Biochemist: A glutamate stands out at this site, on a strand beside a phenylalanine and a pair of isoleucines. The target is a DUF3598 domain-containing protein from Flavobacterium, possibly just one domain of it.

Target: MLGNWKGYYRFDNERIQKVIGYNETEFEIVIDKFDGKEFFGKVNDDEKTGGMKDTGEIIGRLENNEVYFKKIMPRNCSIALNGERVYSEKKHPTLYYSGRLSDEGKKIEGKWRFKRQLGFIFYIIPIIYNPGNGTWRMELK

Starting nanobody: QVQLVESGGGLVQAGGSLRLSCAASGSTAFPRRMGWYRQAPGKQRELVAAITLQGRLNYADSVKGRFTLSRDNAKNTVYLQMNSLKPEDTAVYYCNVESVEDYWGQGTQVTVSS

Modelled complex:
């Protein structure tokens, strides 16, 4: 897991992806801590392909070629109708990435989602933010 | 499979001191944040003090200068030294470890009498 990874993500919702205006958003992950099971690093999206501005943290695990990590961004970010990212003081929902290691440990691909911060279960009202979700891949450089 | 056990709570007079301990059984290699939250009756749980993997300390404004967070990596333990205690510090204090999984203690009661 240690090293520099170049990746790409997109939304499953084609209308959201069309508003962003790019086929995929690029990102880089630097993993600098790995003990054979757990890993930690930093992530930067590419703003020029519709990504988020801030540097985030990633923390995850590798088990039997299955990769799971959380992507934690310091600020909440929404996508406006013109495709621009709008930031607020609120914490971004945790983004969850899962995938499978392949190509002799050099490639990973899978799915991502961000978890709802609020559920209305105790109100019995189905007003839930449509969760962000999509696909991703990355390669060791 | 990390369990957190808090200790050191209790009853103390205003102006007094307490030291909370949180011992972890099991391990997580790279805890992103470790620290303490508190919840008073009728209030939302709030951050008190935390230390990041890189050693950055964060304190709630209401406790700055009075509380000190420290970590003993050899014992897998974090400590919260609470000085100059006030009645408004009365709450249940929860140990928290944010890692690949999020772990919480059961909580320890701190009661500050005036």
């Amino acid at each position: 897991m240690l090293g520099n990874w170049k990746g790409y993500y997109r939304f499953d919702n084609e209308r959201i992806q069309k508003v962003i205006g790019y086929n995929e958003t690029e990102f880089e992950i630097v993993i600098d801590k790995f003990d054979g099971k757990e890993f930690f690093g930093k992530v930067n999206d590419d703003e020029k392909t519709g990504g988020m501005k801030d540097t985030g943290e990633i923390i995850g695990r590798l088990e039997n070629n299955e990769v799971y990590f959380k992507k934690i961004m310091p600020r909440n970010c929404s996508i406006a109708l013109n495709g621009e990212r709008v930031y607020s003081e609120k914490k971004h929902p945790t983004l969850y990435y899962s995938g499978r290691l392949s190509d002799e440990g050099k490639k990973i691909e899978g799915k991502w989602r961000f978890k709802r911060q609020l559920g209305f279960i105790f109100y019995i009202i189905p007003i839930i933010y449509n969760p962000g979700n999509g696909t991703w891949r990355m390669e060791l450089k | 499979q990390v369990q957190l056990v808090e200790s050191g709570g209790g009853l103390v007079q205003a102006g007094g001191s307490l030291r909370l301990s949180c011992a972890a059984s099991g391990s997580t290699a790279f805890p992103r944040r470790m620290g303490w939250y508190r919840q008073a009756p009728g209030k939302q749980r709030e951050l008190v003090a935390a230390i990041t993997l890189q050693g950055r300390l964060n304190y709630a404004d209401s406790v700055k200068g009075r509380f000190t967070l420290s970590r003993d990596n050899a014992k897998n333990t974090v400590y919260l030294q609470m000085n100059s205690l006030k009645p408004e510090d009365t709450a249940v204090y929860y140990c928290n470890v944010e890692s690949v999984e999020d772990y919480w203690g059961q909580g320890t009661q701190v009661t500050v009498s005036s």

Structural biologist: That glutamate is target Glu57, numbering sequentially along each chain rather than by an antibody scheme. The nanobody's CDR1 lies along target Lys33 to Phe40 and reaches Glu57, CDR2 touches Phe40, and CDR3 meets Ile59 to Arg61 and Lys70. Every structure and binding outcome here is predicted, not measured.

Biochemist: Evaluate the nanobody change p.Leu53Tyr: better, worse or equivalent?

Structural biologist: A far worse binder, by prediction. Leu53 in CDR2 rests against target Lys33 and Phe40, whereas the tyrosine mutant has no reliable docking position. The larger, rigid ring may fit that spot poorly. The starting design remains the current lead.

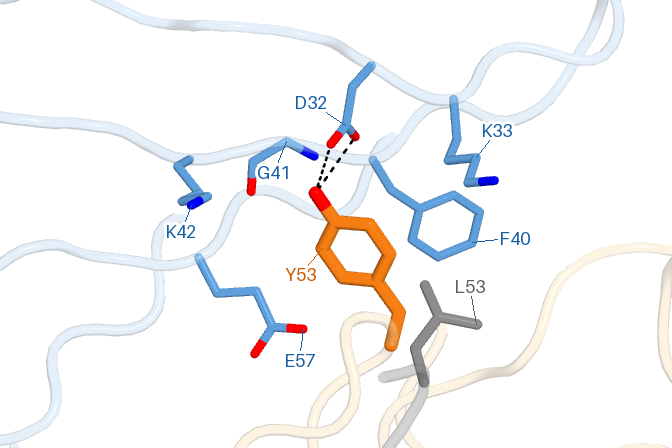
The p.Leu53Tyr change near target Lys33 and Phe40, with the old side chain gray, the new one orange and target residues blue. Each close-up shows one of several predicted models, with close polar atoms joined by dashes; the text counts only contacts that most of the models share.

Biochemist: Is combining p.Arg32Tyr, p.Gln54Gly and p.Val100Ile a gain or a loss?

Structural biologist: A predicted gain, and all three carry forward in the current lead. In CDR1, Tyr32 trades arginine's salt bridge to target Glu57 for a hydrogen bond, keeps the Ile72 contact and adds Phe40 and Ile59. It also sheds a like-charge approach to target Lys91. A ring with a hydroxyl plausibly suits this greasy patch beside an acid.

In CDR2, Gln54 only grazes the target, but Gly54 bonds to Glu57 through its backbone. In CDR3, Ile100 keeps valine's contacts with target Ile59, Gly60 and Arg61 and adds a backbone bond to Lys70. Elsewhere, binder Thr52 gains a bond to Glu57, Arg56 reaches target Pro74, Glu98 replaces Asp102 as Lys70's salt-bridge partner, and Phe30 leaves target Phe40. No single change can claim the credit.

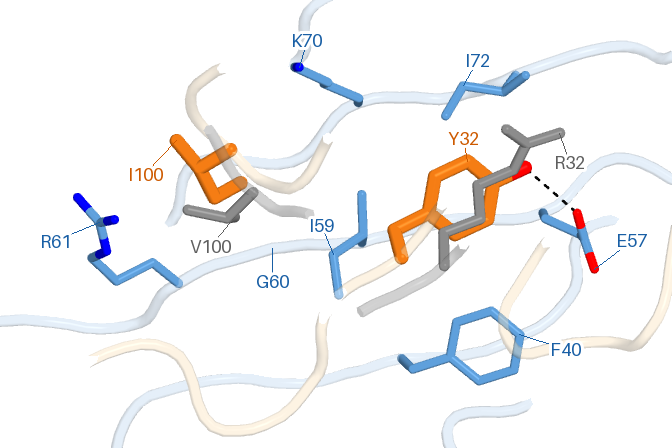
The p.Val100Ile and p.Arg32Tyr changes with target Phe40, Glu57, Ile59 and Lys70.

Biochemist: Would ordering p.Thr28His, p.Thr52Lys and p.Arg56Leu together give me a better binder?

Structural biologist: No, the prediction is a far worse one. In the current lead, Thr28 in CDR1 hydrogen-bonds to target Glu38. In CDR2, Thr52 bonds to target Glu57, while Arg56 forms a salt bridge with it, bonds to the Thr55 backbone and lies against Pro74. Leucine cannot supply those polar links, but the mutant finds no convincing pose, and any of the changes could be responsible.

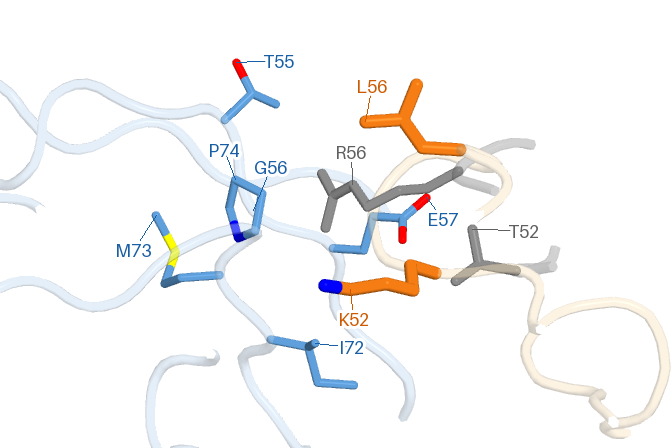
The p.Arg56Leu and p.Thr52Lys changes, laid onto the earlier design's pose, near target Thr55, Glu57 and Pro74.

Biochemist: Is the mutant with p.Arg56Gln, p.Glu101Leu and p.Asp102Ser a stronger binder?

Structural biologist: No, it is predicted to be much weaker. Gln56 still touches target Pro74 and hydrogen-bonds to Glu57 and the Ile72 backbone, but the salt bridge and Thr55 bond go. In CDR3, Glu101 only brushes target Arg61, and Leu101, Asp102 and Ser102 make no lasting contact. Backbone bonds also vanish, from binder Ala29 to target Glu38 and from Ser99 and Ile100 to Lys70. Losing arginine's charge may matter, though the CDR3 changes could also unsettle their loop.

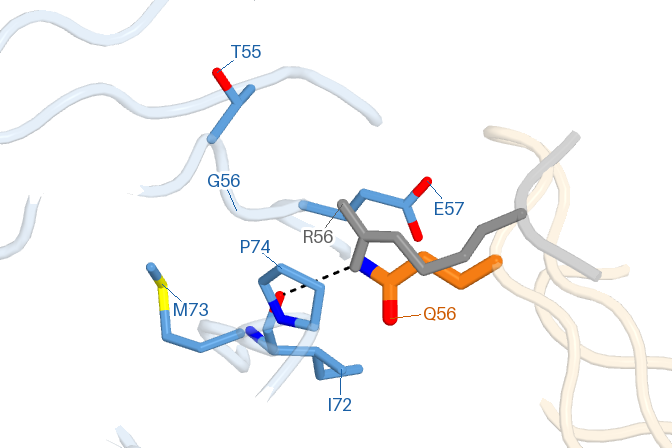
The p.Arg56Gln change beside target Thr55, Glu57, Ile72 and Pro74.

Biochemist: How does p.Leu53Ser rate: better, worse or equivalent?

Structural biologist: Far worse in the prediction, with no dependable pose. Small, polar serine probably cannot cover target Phe40 and the hydrocarbon stem of Lys33 as leucine does. Taken with tyrosine, this suggests a need for a medium-sized hydrophobic side chain.

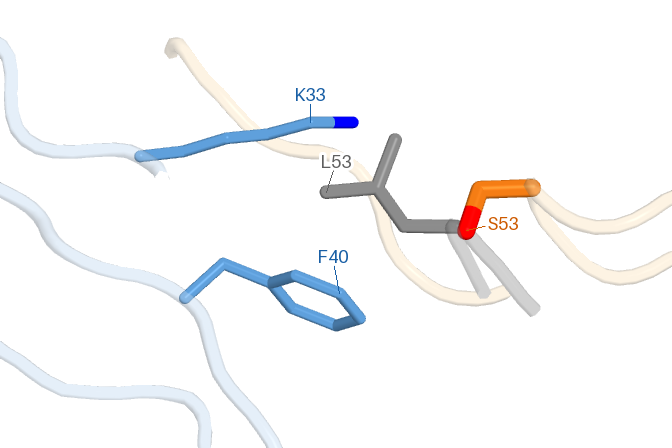
The p.Leu53Ser change next to target Lys33 and Phe40.

Biochemist: Do p.Tyr32Arg, p.Thr52Tyr and p.Leu53Val add up to a gain or a loss?

Structural biologist: A predicted loss. Arg32 touches the same target residues as tyrosine and restores the Glu57 salt bridge. However, Tyr52 lacks threonine's bond to Glu57, and the shorter Val53 keeps target Phe40 but loses Lys33. Binder Ile100 gains target Phe69 while losing its Lys70 bond, Gly54 loses Glu57, and Arg56 leaves Pro74. A loosened CDR2 could explain it, so this does not settle arginine against tyrosine.

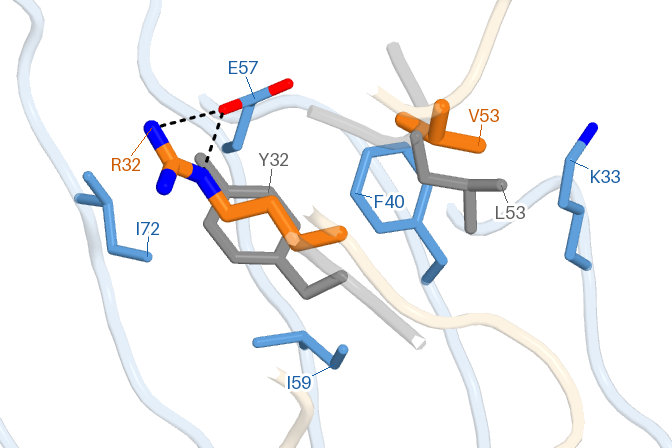
The p.Tyr32Arg and p.Leu53Val changes with target Lys33, Phe40, Glu57 and Ile59.

Biochemist: If I order p.Thr28Lys, p.Leu53Trp and p.Ile100Gly together, do I get a better binder?

Structural biologist: No, expect a far worse one, without a credible docking position. Thr28's hydroxyl for target Glu38 is gone, tryptophan is much bulkier than Leu53, and glycine has no side chain to lay across target Ile59 to Arg61. Each is a plausible cause.

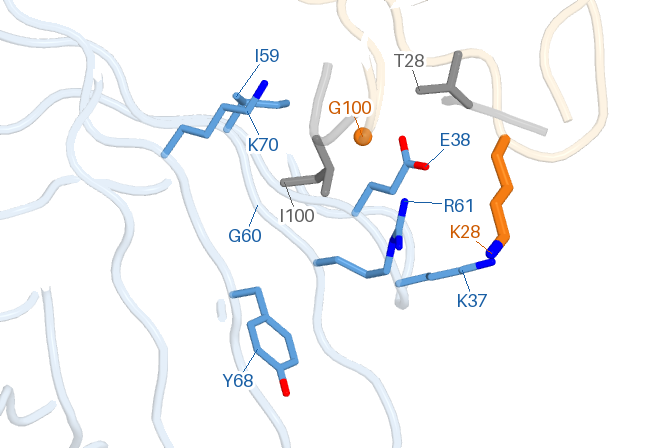
The p.Ile100Gly and p.Thr28Lys changes, laid onto the earlier design's pose, near target Glu38, Ile59 and Arg61.

Biochemist: Does the nanobody bind more strongly with p.Ala29Asn, p.Arg33Lys and p.Arg56Glu?

Structural biologist: No, it is predicted to bind far more weakly. In the current lead, Ala29 in CDR1 nestles against target Asp35 and Glu38, and binder Arg33 sits near target Lys91, a like charge that lysine retains. Glutamate at 56 would face target Glu57 with another negative charge. That repulsion is a reasonable suspect, but there is no trustworthy pose to check.

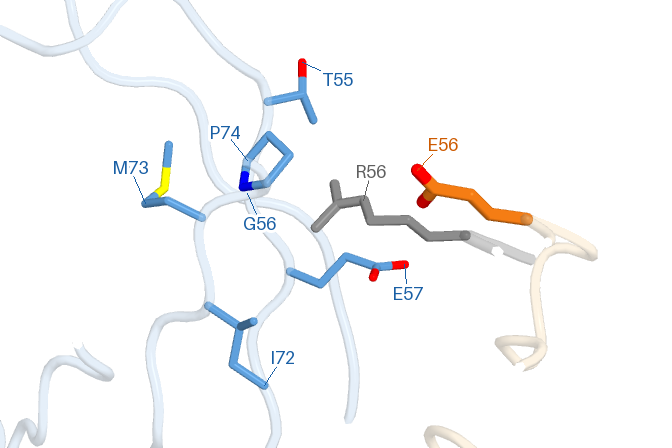
The p.Arg56Glu change near target Thr55, Glu57 and Pro74.

Biochemist: Evaluate p.Phe30Ile, p.Gly54Ala and p.Glu98Asp as a set.

Structural biologist: A far worse binder, as modelled, with no settled pose. Phe30 in CDR1 spreads across target Lys33, Phe34, Asp35, Glu38 and Phe39, and isoleucine lacks its flat face. Alanine could restrict the backbone through which Gly54 bonds to target Glu57, and aspartate shortens Glu98's reach toward Lys70. Their effects cannot be separated.

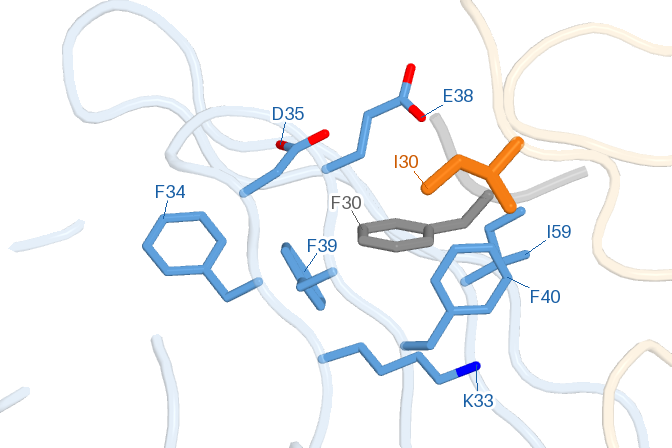
The p.Phe30Ile change among target Lys33, Phe34, Glu38 and Phe39.

Biochemist: In your view, is p.Phe30Trp a gain or a loss?

Structural biologist: A loss, the prediction says. Tryptophan touches the same target residues as phenylalanine, so the contacts do not explain the drop.

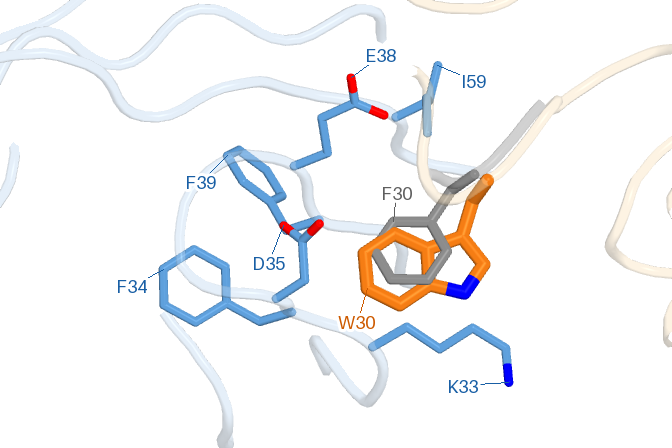
The p.Phe30Trp change among target Lys33, Asp35, Glu38 and Phe39.

Biochemist: Would ordering p.Ala29Asp, p.Tyr32Ile and p.Arg56His improve on what I have?

Structural biologist: No, that is computed to be far worse, and its placement is uncertain. Asp29 would bring an acid beside target Asp35 and Glu38. Ile32 cannot make tyrosine's hydrogen bond to target Glu57, and short, mostly neutral histidine is a poor substitute for Arg56's salt bridge. All may contribute.

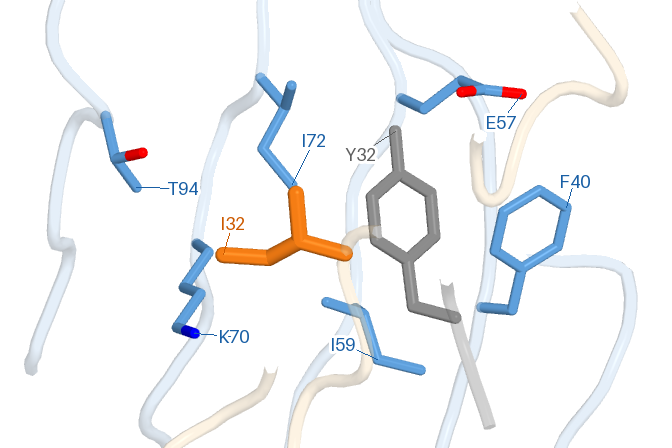
The p.Tyr32Ile change, laid onto the earlier design's pose, near target Phe40, Glu57, Ile59 and Ile72.

Biochemist: Is the p.Tyr32Trp mutant a stronger binder?

Structural biologist: No, far weaker by prediction, and it fails to dock convincingly. Tyr32 fits among target Phe40, Ile59 and Ile72 while bonding to Glu57. Tryptophan is wider and lacks the hydroxyl, so being aromatic is apparently not enough.

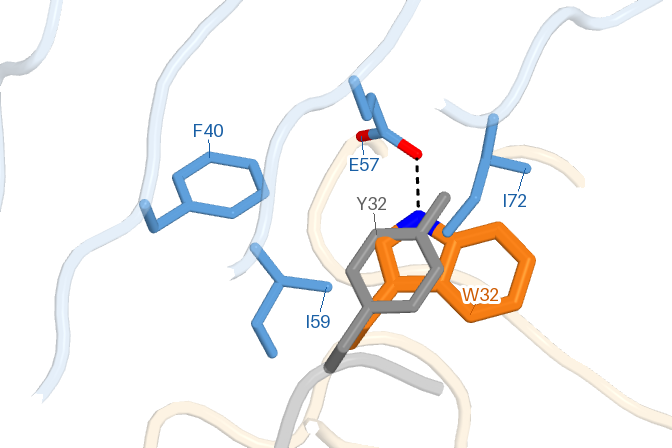
The p.Tyr32Trp change beside target Phe40, Glu57, Ile59 and Ile72.

Biochemist: And p.Ile100Leu: better, worse or equivalent?

Structural biologist: A better binder, by prediction, so it becomes the current lead. Leu100 keeps target Gly60, Arg61 and the backbone bond to Lys70, but exchanges Ile59 for Tyr68. Leucine branches farther from the backbone, which may help it meet that ring. The gain comes despite binder Glu98 losing its salt bridge to Lys70.

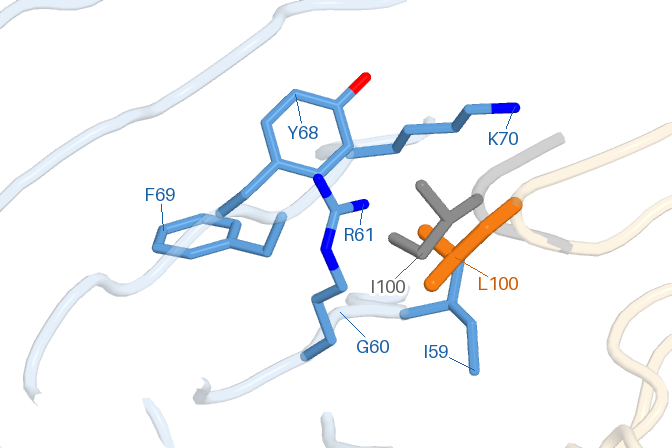
The p.Ile100Leu change with target Ile59, Arg61, Tyr68 and Lys70.

Biochemist: Is combining p.Ala29Gly, p.Gly55Ser and p.Arg56Tyr a gain or a loss?

Structural biologist: A large predicted loss, with no reliable pose. Glycine removes Ala29's methyl from beside target Asp35 and Glu38. Gly55 hardly touches target Glu57, though serine might alter the shape of CDR2. Tyrosine cannot replace Arg56's salt bridge to Glu57. Again, no one change is isolated.

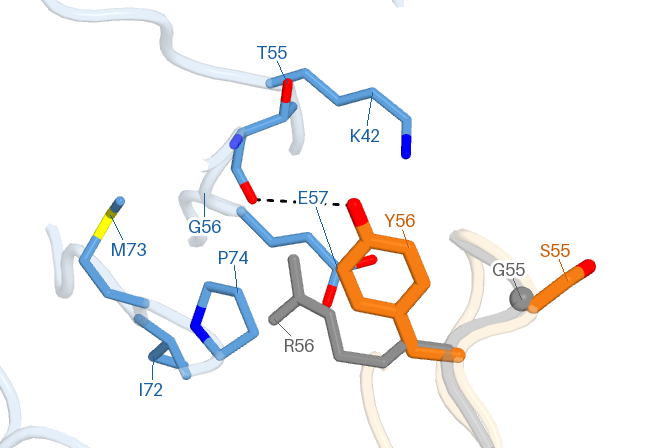
The p.Arg56Tyr and p.Gly55Ser changes near target Thr55, Glu57 and Pro74.

Biochemist: Would ordering p.Phe30Trp on the current lead give me a better binder?

Structural biologist: No, the prediction is far worse. Trp30 keeps target Lys33, Glu38 and Phe39 and adds a hydrogen bond to the Glu38 backbone, but loses Phe34 and Asp35. Since tryptophan falls behind in both backgrounds, phenylalanine's smaller ring probably fits better.

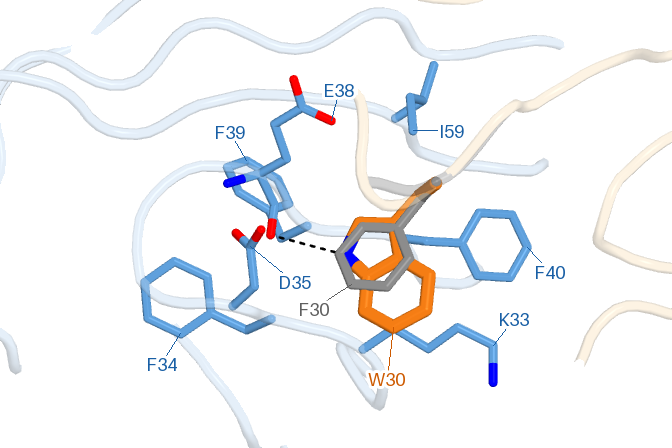
The p.Phe30Trp change near target Lys33, Phe34, Asp35 and Glu38.

Biochemist: Is the mutant with only p.Tyr32Ile a stronger binder?

Structural biologist: No, it is predicted to be much weaker, with no convincing pose, so this change is harmful even alone. Tyrosine and arginine both span target Phe40, Ile59 and Ile72 and offer Glu57 a polar tip. Isoleucine probably falls short in both reach and polarity.

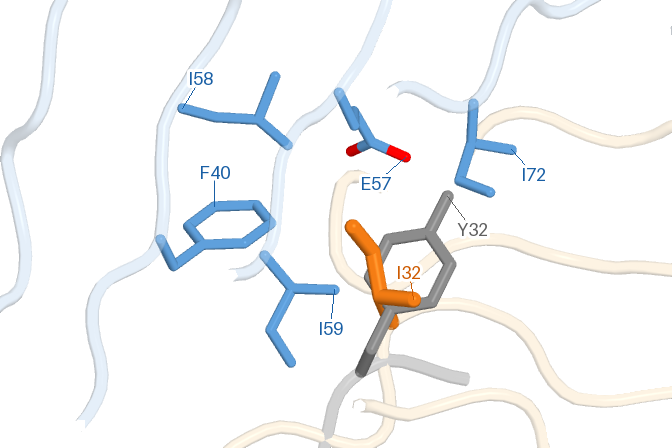
The p.Tyr32Ile change beside target Phe40, Glu57, Ile59 and Ile72.

Biochemist: Which design comes out best overall?

Structural biologist: The current lead, carrying p.Arg32Tyr, p.Gln54Gly and p.Val100Leu relative to the start. It is predicted to bind far better than the starting nanobody, although confidence in its interface is only moderate.

Its sequence: QVQLVESGGGLVQAGGSLRLSCAASGSTAFPYRMGWYRQAPGKQRELVAAITLGGRLNYADSVKGRFTLSRDNAKNTVYLQMNSLKPEDTAVYYCNVESLEDYWGQGTQVTVSS

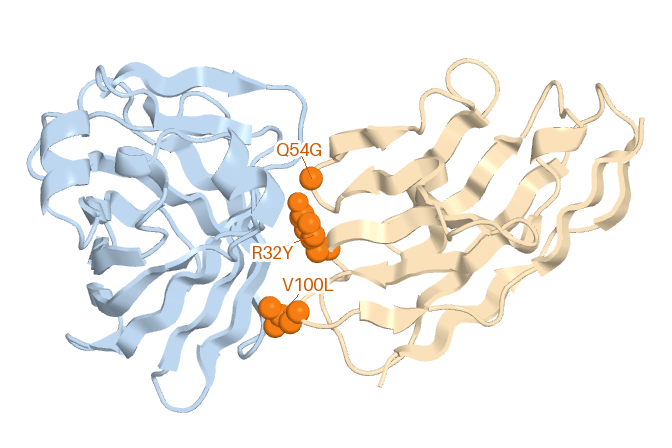
The whole final complex, with the target pale blue, the binder pale orange and side chains that differ from the start as orange spheres.

Biochemist: So what does this target want from a binder?

Structural biologist: The predictions favor well-fitted hydrophobic side chains around a polar network on target Glu57. That means phenylalanine at binder position 30 against target Lys33 to Phe39, leucine at 53 on Lys33 and Phe40, and leucine at 100 against Gly60, Arg61 and Tyr68. Tyrosine at 32 serves both purposes, covering hydrophobic surface while bonding to Glu57.

Binder Thr52, Gly54 and Arg56 complete that network, Thr28 and Ala29 hold target Glu38, and the CDR3 backbone holds Lys70. Support for Thr28, Ala29 and those three CDR2 residues is less direct, because they change only in groups.

The predictions argue against tryptophan at 30 or 32, isoleucine at 32, and tyrosine or serine at 53. More tentatively, they discourage giving up arginine at 56 or placing acids beside the target's own.